Engineer: The target is the bacterial transcription termination/antitermination protein NusG.

Target sequence: MEEPKARWYIVHTYSGYEQRVEQTLKEMMRTGQDKGYIKDVLVPTEKVIELVRGQKKTSTRKFFPGYVLVKMIFNDESWYMVQSIPRVTGFVGSKTRPIPLSDAEAERIIQTVEQRQEQPRPKFHFEKGDEVRVIDGPFANFNGIVDDVNYDKGKLKVIVSIFGRPTPVELDFVQVSKS

Starting minibinder: SREERIRRLREQLRYAEEQYAVARRMLQEAEREYGEDGSEETRKRIIHLLFYMGYVNERIERLRAEIAALQ

Analyst: The structures and binding effects discussed here all come from computation, with nothing measured in a lab.

Engineer: The first design is E31I/R59K. In the binder's first helix, E31 hydrogen-bonds to the backbone of target G93, while R59, in the second, has no regular partner. What happens?

Analyst: The pair is predicted to diminish binding sharply, and the complex cannot be placed reliably. Isoleucine cannot make that hydrogen bond, a plausible cause, though R59K changes alongside it.

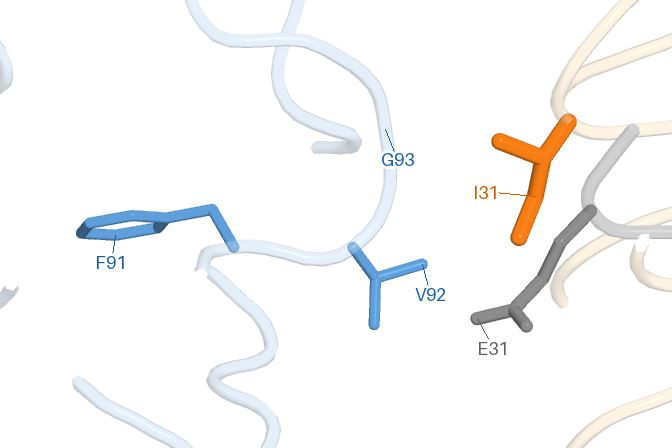
E31I beside target F91, V92 and G93, with the old side chain gray, the new one orange and target residues blue. Throughout, dashed lines are the polar contacts of just the one model drawn; the text goes by what most predictions agree on, which may be fewer bonds.

Engineer: What about A23L/E31D? Binder A23 makes no lasting contact, and E31 has its bond to target G93.

Analyst: This design is predicted to diminish binding. L23 stays free and D31 keeps the bond, but the binder repositions, bringing its F51 against target F64. The shorter aspartate may need a different fit to reach G93, although L23 could contribute.

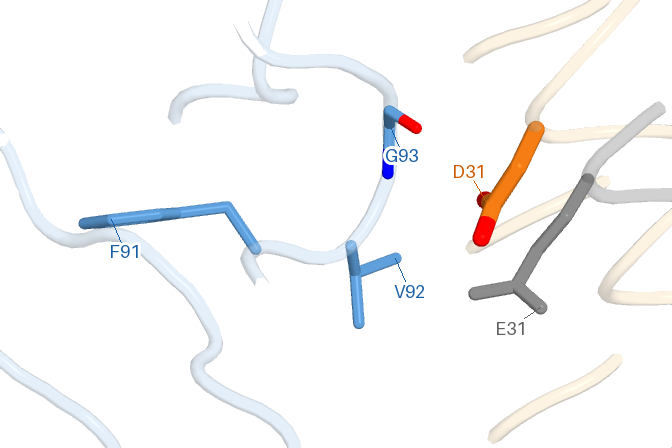
E31D with target F91, V92 and G93.

Engineer: Next is M26Y/L50V. Binder M26 has no consistent partner, and L50, in the second helix, rests on target Y67.

Analyst: Binding is predicted to diminish, with no trustworthy arrangement of the complex. Valine may be too short to reach Y67, but I cannot separate that from the added tyrosine.

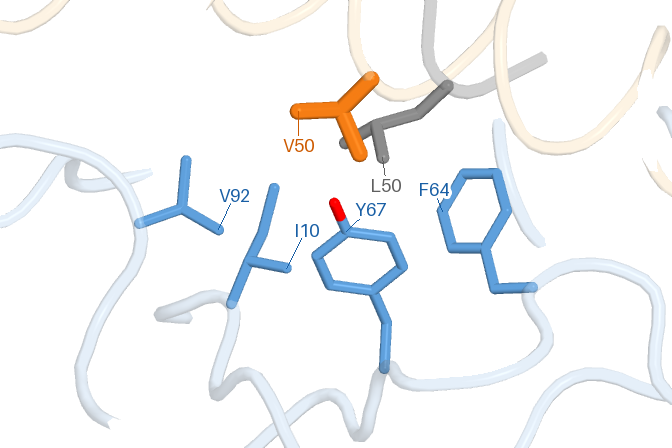
L50V with target I10, F64, Y67 and V92.

Engineer: And Y55M/Q71Y? Binder Y55 only grazes target R121, and Q71, at the chain's end, holds no contact.

Analyst: Predicted binding is essentially unchanged. M55 meets target F63 and Y71 stays free. As the binder moves, its F51 leaves target R108 and I109, and its E40 nears the similarly charged target E105. Gains and losses may cancel.

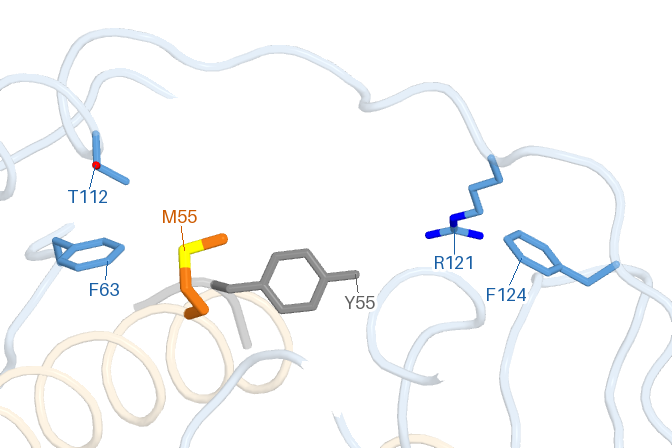
Y55M with target F63, T112, R121 and F124.

Engineer: How does E29R/E31D do? Binder E29 has no fixed partner, while E31 both touches and hydrogen-bonds to target G93.

Analyst: It is predicted to diminish binding. R29 finds no partner, and D31 keeps the bond but loses the snug contact. The binder shifts, its Y15 and Q19 reaching target D152 and K153. Both aspartate designs fall behind, suggesting that glutamate's length matters, though neither isolates it.

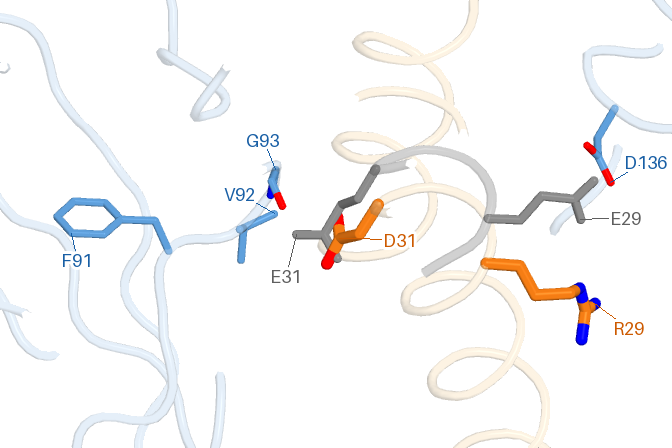
E29R/E31D with target F91, V92, G93 and D136.

Engineer: Then comes I47L/L50F, in the second helix. Binder I47 lies against target L101 and E105, and L50 against target Y67.

Analyst: Together they are predicted to boost binding, making this the current lead. L47 adds target I99, F50 spans target I10, F64 and Y67, and binder E58 gains target F63. A broad ring probably fills that hydrophobic patch better, though the substitutions share the credit.

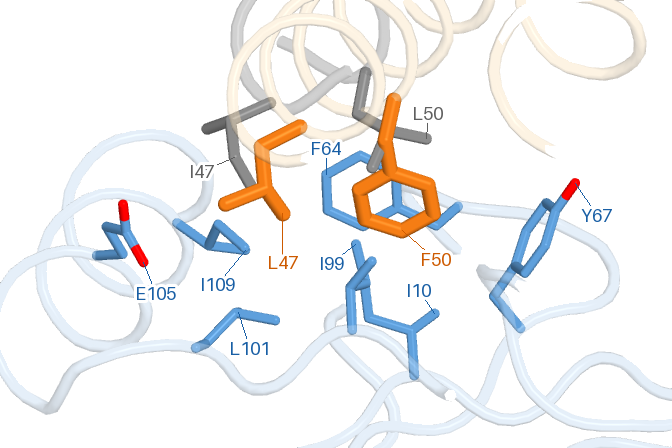
I47L/L50F with target I10, F64, Y67, I99, L101, E105 and I109.

Engineer: What does F50R do to the current lead, where the ring sits among target I10, F64 and Y67?

Analyst: The model predicts greatly diminished binding and settles on no dependable complex. Burying a charge among those largely nonpolar side chains is probably costly.

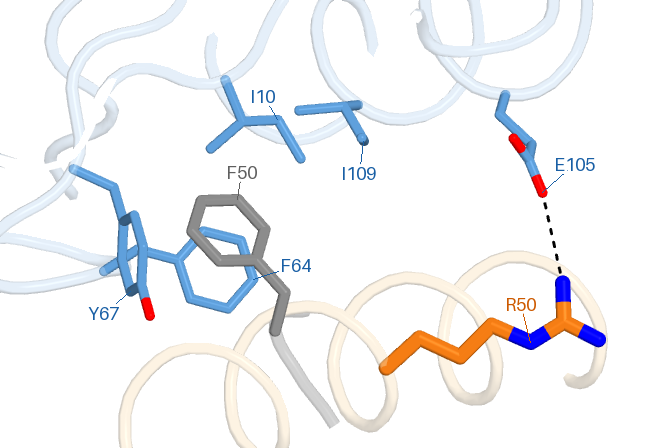
F50R with target I10, F64, Y67, E105 and I109.

Engineer: Now R24D/E61N. Binder R24, in the first helix, has no stable contact. E61, in the second, leans on target R61 and hydrogen-bonds to it through backbone.

Analyst: This combination is predicted to boost binding and becomes the current lead. D24 brushes target Y67, while N61 stays against target R61 and hydrogen-bonds to target E46. An amide can donate a bond to that acid where glutamate would repel it, which may help, but R24D's share is unknown.

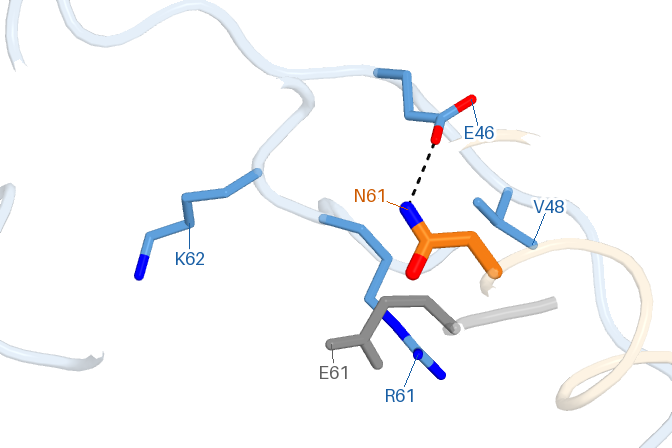
E61N with target E46, V48, R61 and K62.

Engineer: What about M26R alone? That first-helix methionine still lacks a regular partner.

Analyst: Predicted binding stays about level, so the current lead stands. R26 forms a salt bridge with target D136, and binder F51 trades target T112 for R108 as the binder moves. The bridge may barely repay the cost of taking water away from both charges.

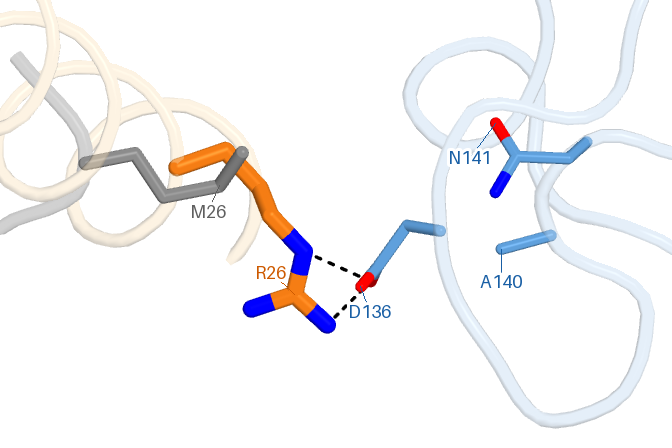
M26R with target D136, A140 and N141.

Engineer: Next, E31L replaces the glutamate bonded to the backbone of target G93.

Analyst: A large drop in binding is predicted. L31 touches target V92 instead, and binder F51 loses target T112. With no second substitution involved, this suggests that a greasy contact cannot replace the polar anchor.

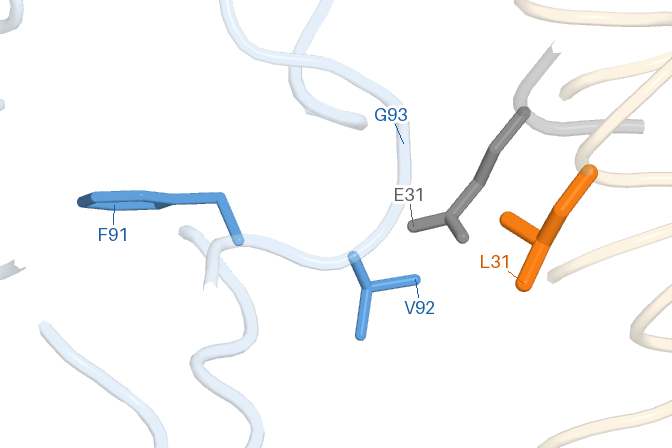
E31L with target F91, V92 and G93.

Engineer: And F50M? In the current lead, F50 contacts target I10, F64, Y67 and L69.

Analyst: Methionine is predicted to diminish binding heavily. It keeps target I10 and Y67 and adds V92, but loses F64 and L69. The binder resettles, with its Y15 on target K153 and its M26 on target D136 and V174. A flexible chain probably fills the patch less well than a flat ring.

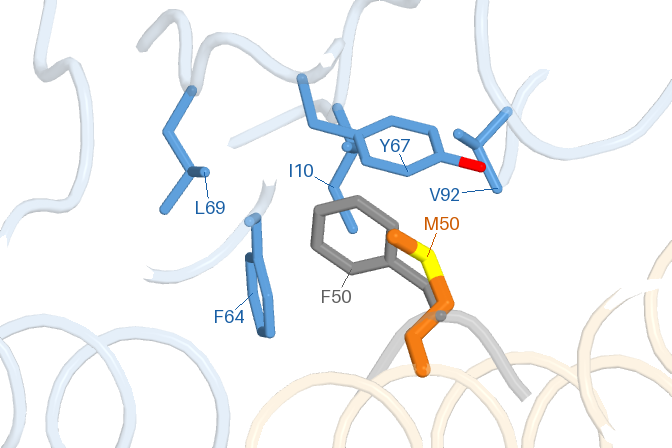
F50M with target I10, F64, Y67, L69 and V92.

Engineer: How about E31A, at the position that touches and hydrogen-bonds to target G93?

Analyst: It is predicted to diminish binding steeply. A31 still touches G93 but cannot make the bond. In the altered fit, binder Y34 leaves G93 and F51 leaves target T112. New hydrogen bonds from binder Y20 and D24 to target P65 and Y67 apparently cannot make up for the anchor.

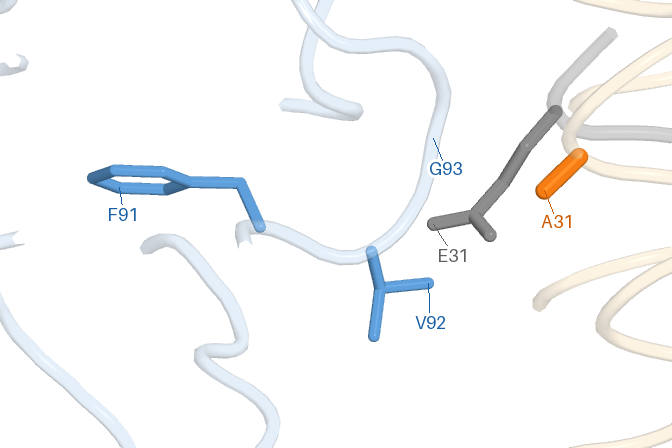
E31A with target F91, V92 and G93.

Engineer: Next is Q19L/I46D. Binder Q19 has no lasting partner, and I46, in the second helix, sits against target I99.

Analyst: Predicted binding diminishes drastically, and no convincing complex emerges. A charge beside the nonpolar I99 is the likelier culprit, but Q19L is not tested separately.

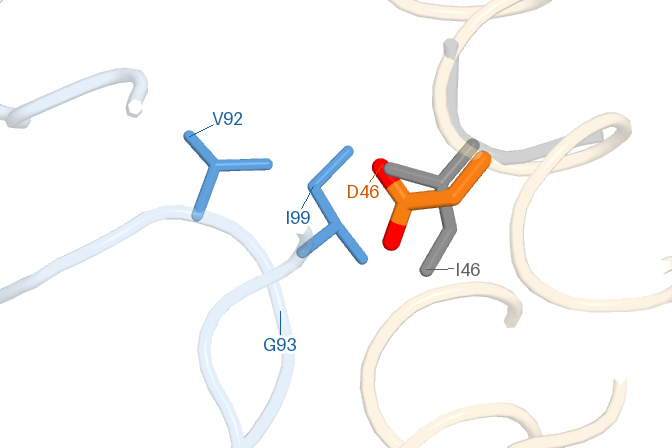
I46D, overlaid on the earlier design's pose, with target V92, G93 and I99.

Engineer: What of Y52R/E58N? Binder Y52 holds no consistent contact. E58 touches target F63 and forms a salt bridge with target R116, but also lies against the negative target E46.

Analyst: Little change in binding is predicted. R52 stays free, while N58 hydrogen-bonds to both E46 and R116 and keeps F63. Binder F51 slides from target T112 to R108. Relieving the repulsion may just offset losing the salt bridge, though R52 clouds the comparison.

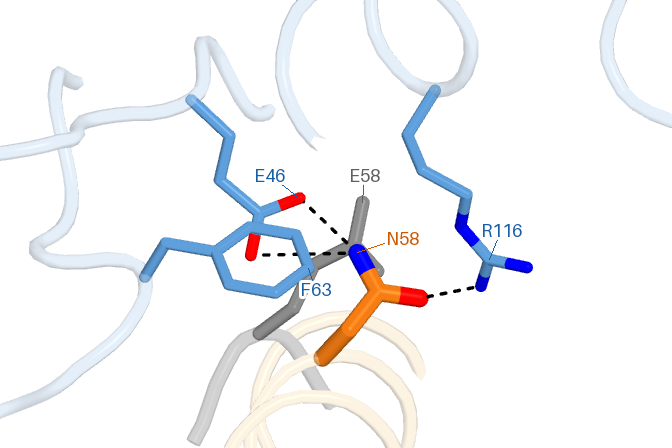
E58N with target E46, F63 and R116.

Engineer: F50Y adds a hydroxyl to the ring lying among target I10, F64, Y67 and L69. What follows?

Analyst: Binding is predicted to diminish substantially. Y50 keeps most of those neighbours, swapping L69 for target I109, and binder F51 loses target T112. The contacts hardly explain so large a drop, but the hydroxyl may be crowded or buried without a partner.

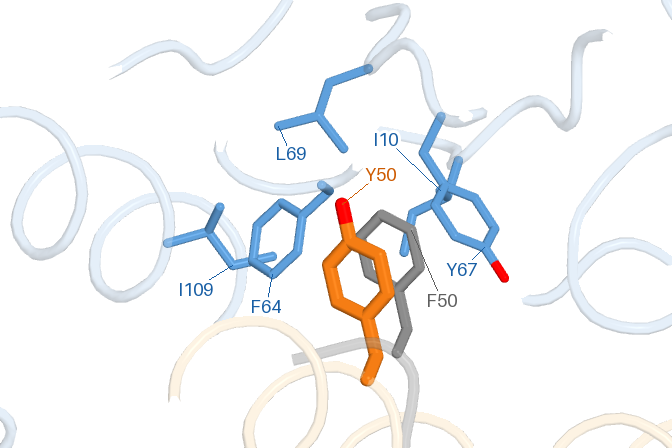
F50Y with target I10, F64, Y67, L69 and I109.

Engineer: Now E58H, at the glutamate between target E46, F63 and R116.

Analyst: Histidine is predicted to boost binding, giving a new current lead. It hydrogen-bonds to E46 and lies against F63 and R116. The binder adjusts, its Y15 gaining target K153, its Y52 gaining V174 and its F51 trading T112 for R108. The asparagine design also removes the charge without a gain, so the ring's shape may matter too.

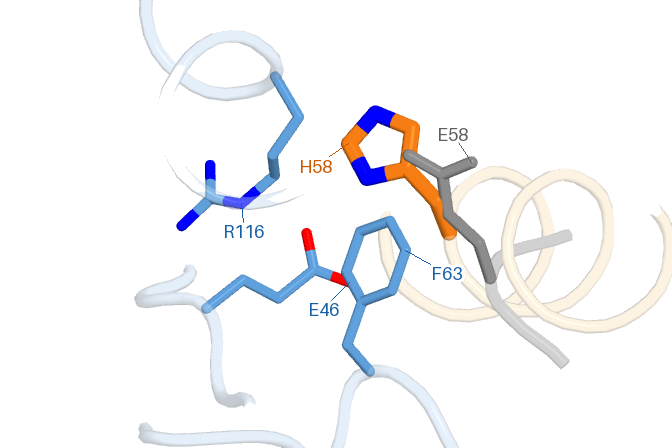
E58H with target E46, F63 and R116.

Engineer: How about E41D/Y52F? Binder E41 skims target N141, and Y52 now rests on target F124, F173 and V174.

Analyst: The prediction is for much the same binding, so neither is carried forward. D41 drops the faint contact, and F52 keeps the same neighbours. The ring seems to do the work here, with little need for the hydroxyl.

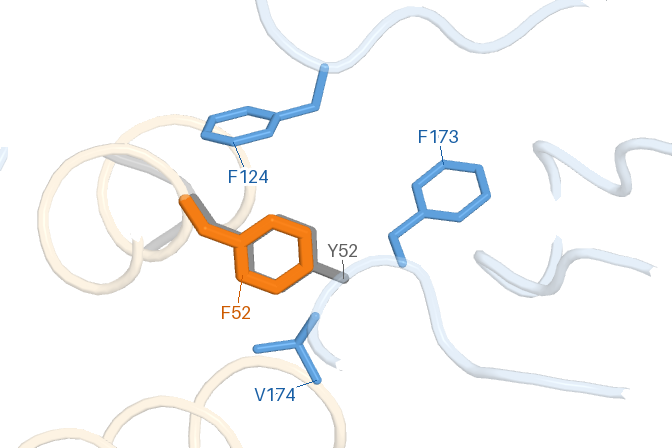
Y52F with target F124, F173 and V174.

Engineer: And D37E/F50L? Binder D37, in the first helix, lightly touches target R97, while F50 contacts target I10, F64, Y67 and I109.

Analyst: These are predicted to diminish binding severely. E37 still just brushes R97, but L50 retains only Y67. Losing the ring is the probable cause, in line with the other replacements of F50, although D37E is not isolated.

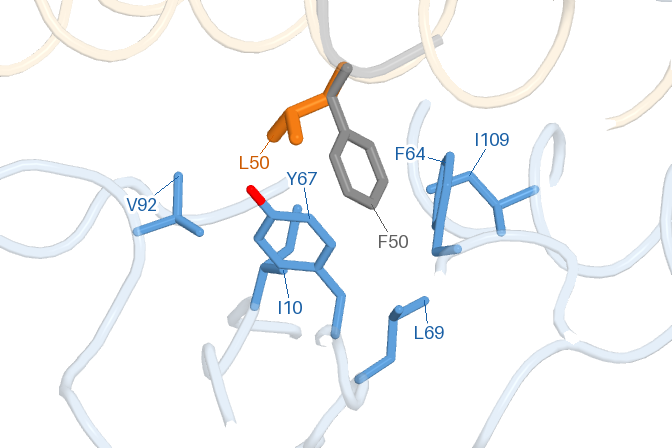
F50L with target I10, F64, Y67, L69, V92 and I109.

Engineer: Which design comes out best overall?

Analyst: The one carrying R24D/I47L/L50F/E58H/E61N. It is predicted to bind far better than the start, with a confidently modelled interface.

Final sequence: SREERIRRLREQLRYAEEQYAVADRMLQEAEREYGEDGSEETRKRILHLFFYMGYVNHRINRLRAEIAALQ

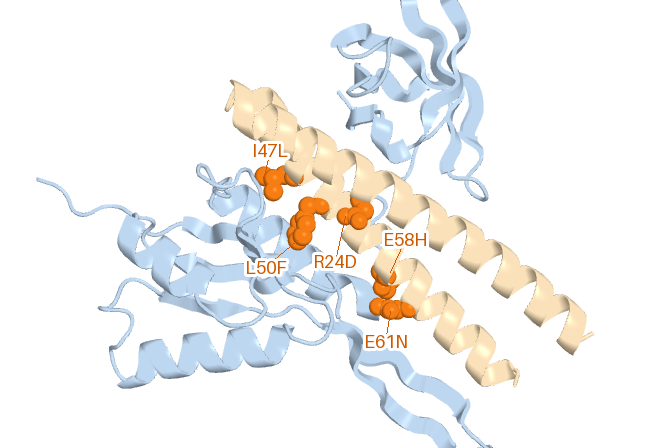
The whole final complex, with the target pale blue, the binder pale orange and side chains that differ from the start as orange spheres.

Engineer: So what does this target want from a binder?

Analyst: The predictions favor phenylalanine at binder position 50, against target I10, F64, Y67 and I109, and a glutamate at 31 that can reach the backbone of target G93. Around these, binder Y34, I46 and L47 cover target I99, F51 meets target R108 and I109, and R43 pairs with target E105, though their individual contributions are untested. Position 52 accepts either tyrosine or phenylalanine against target F124, F173 and V174. Near target E46, the predictions favor hydrogen-bond donors over acids, with histidine at binder 58 and, less certainly, asparagine at 61.

They argue against nonpolar or shorter side chains at 31, against aliphatic, charged or hydroxyl-bearing ones at 50, and probably against a charge at 46. An extra salt bridge from position 26 brings no predicted gain, and new contacts elsewhere do not make up for disturbing E31 or F50.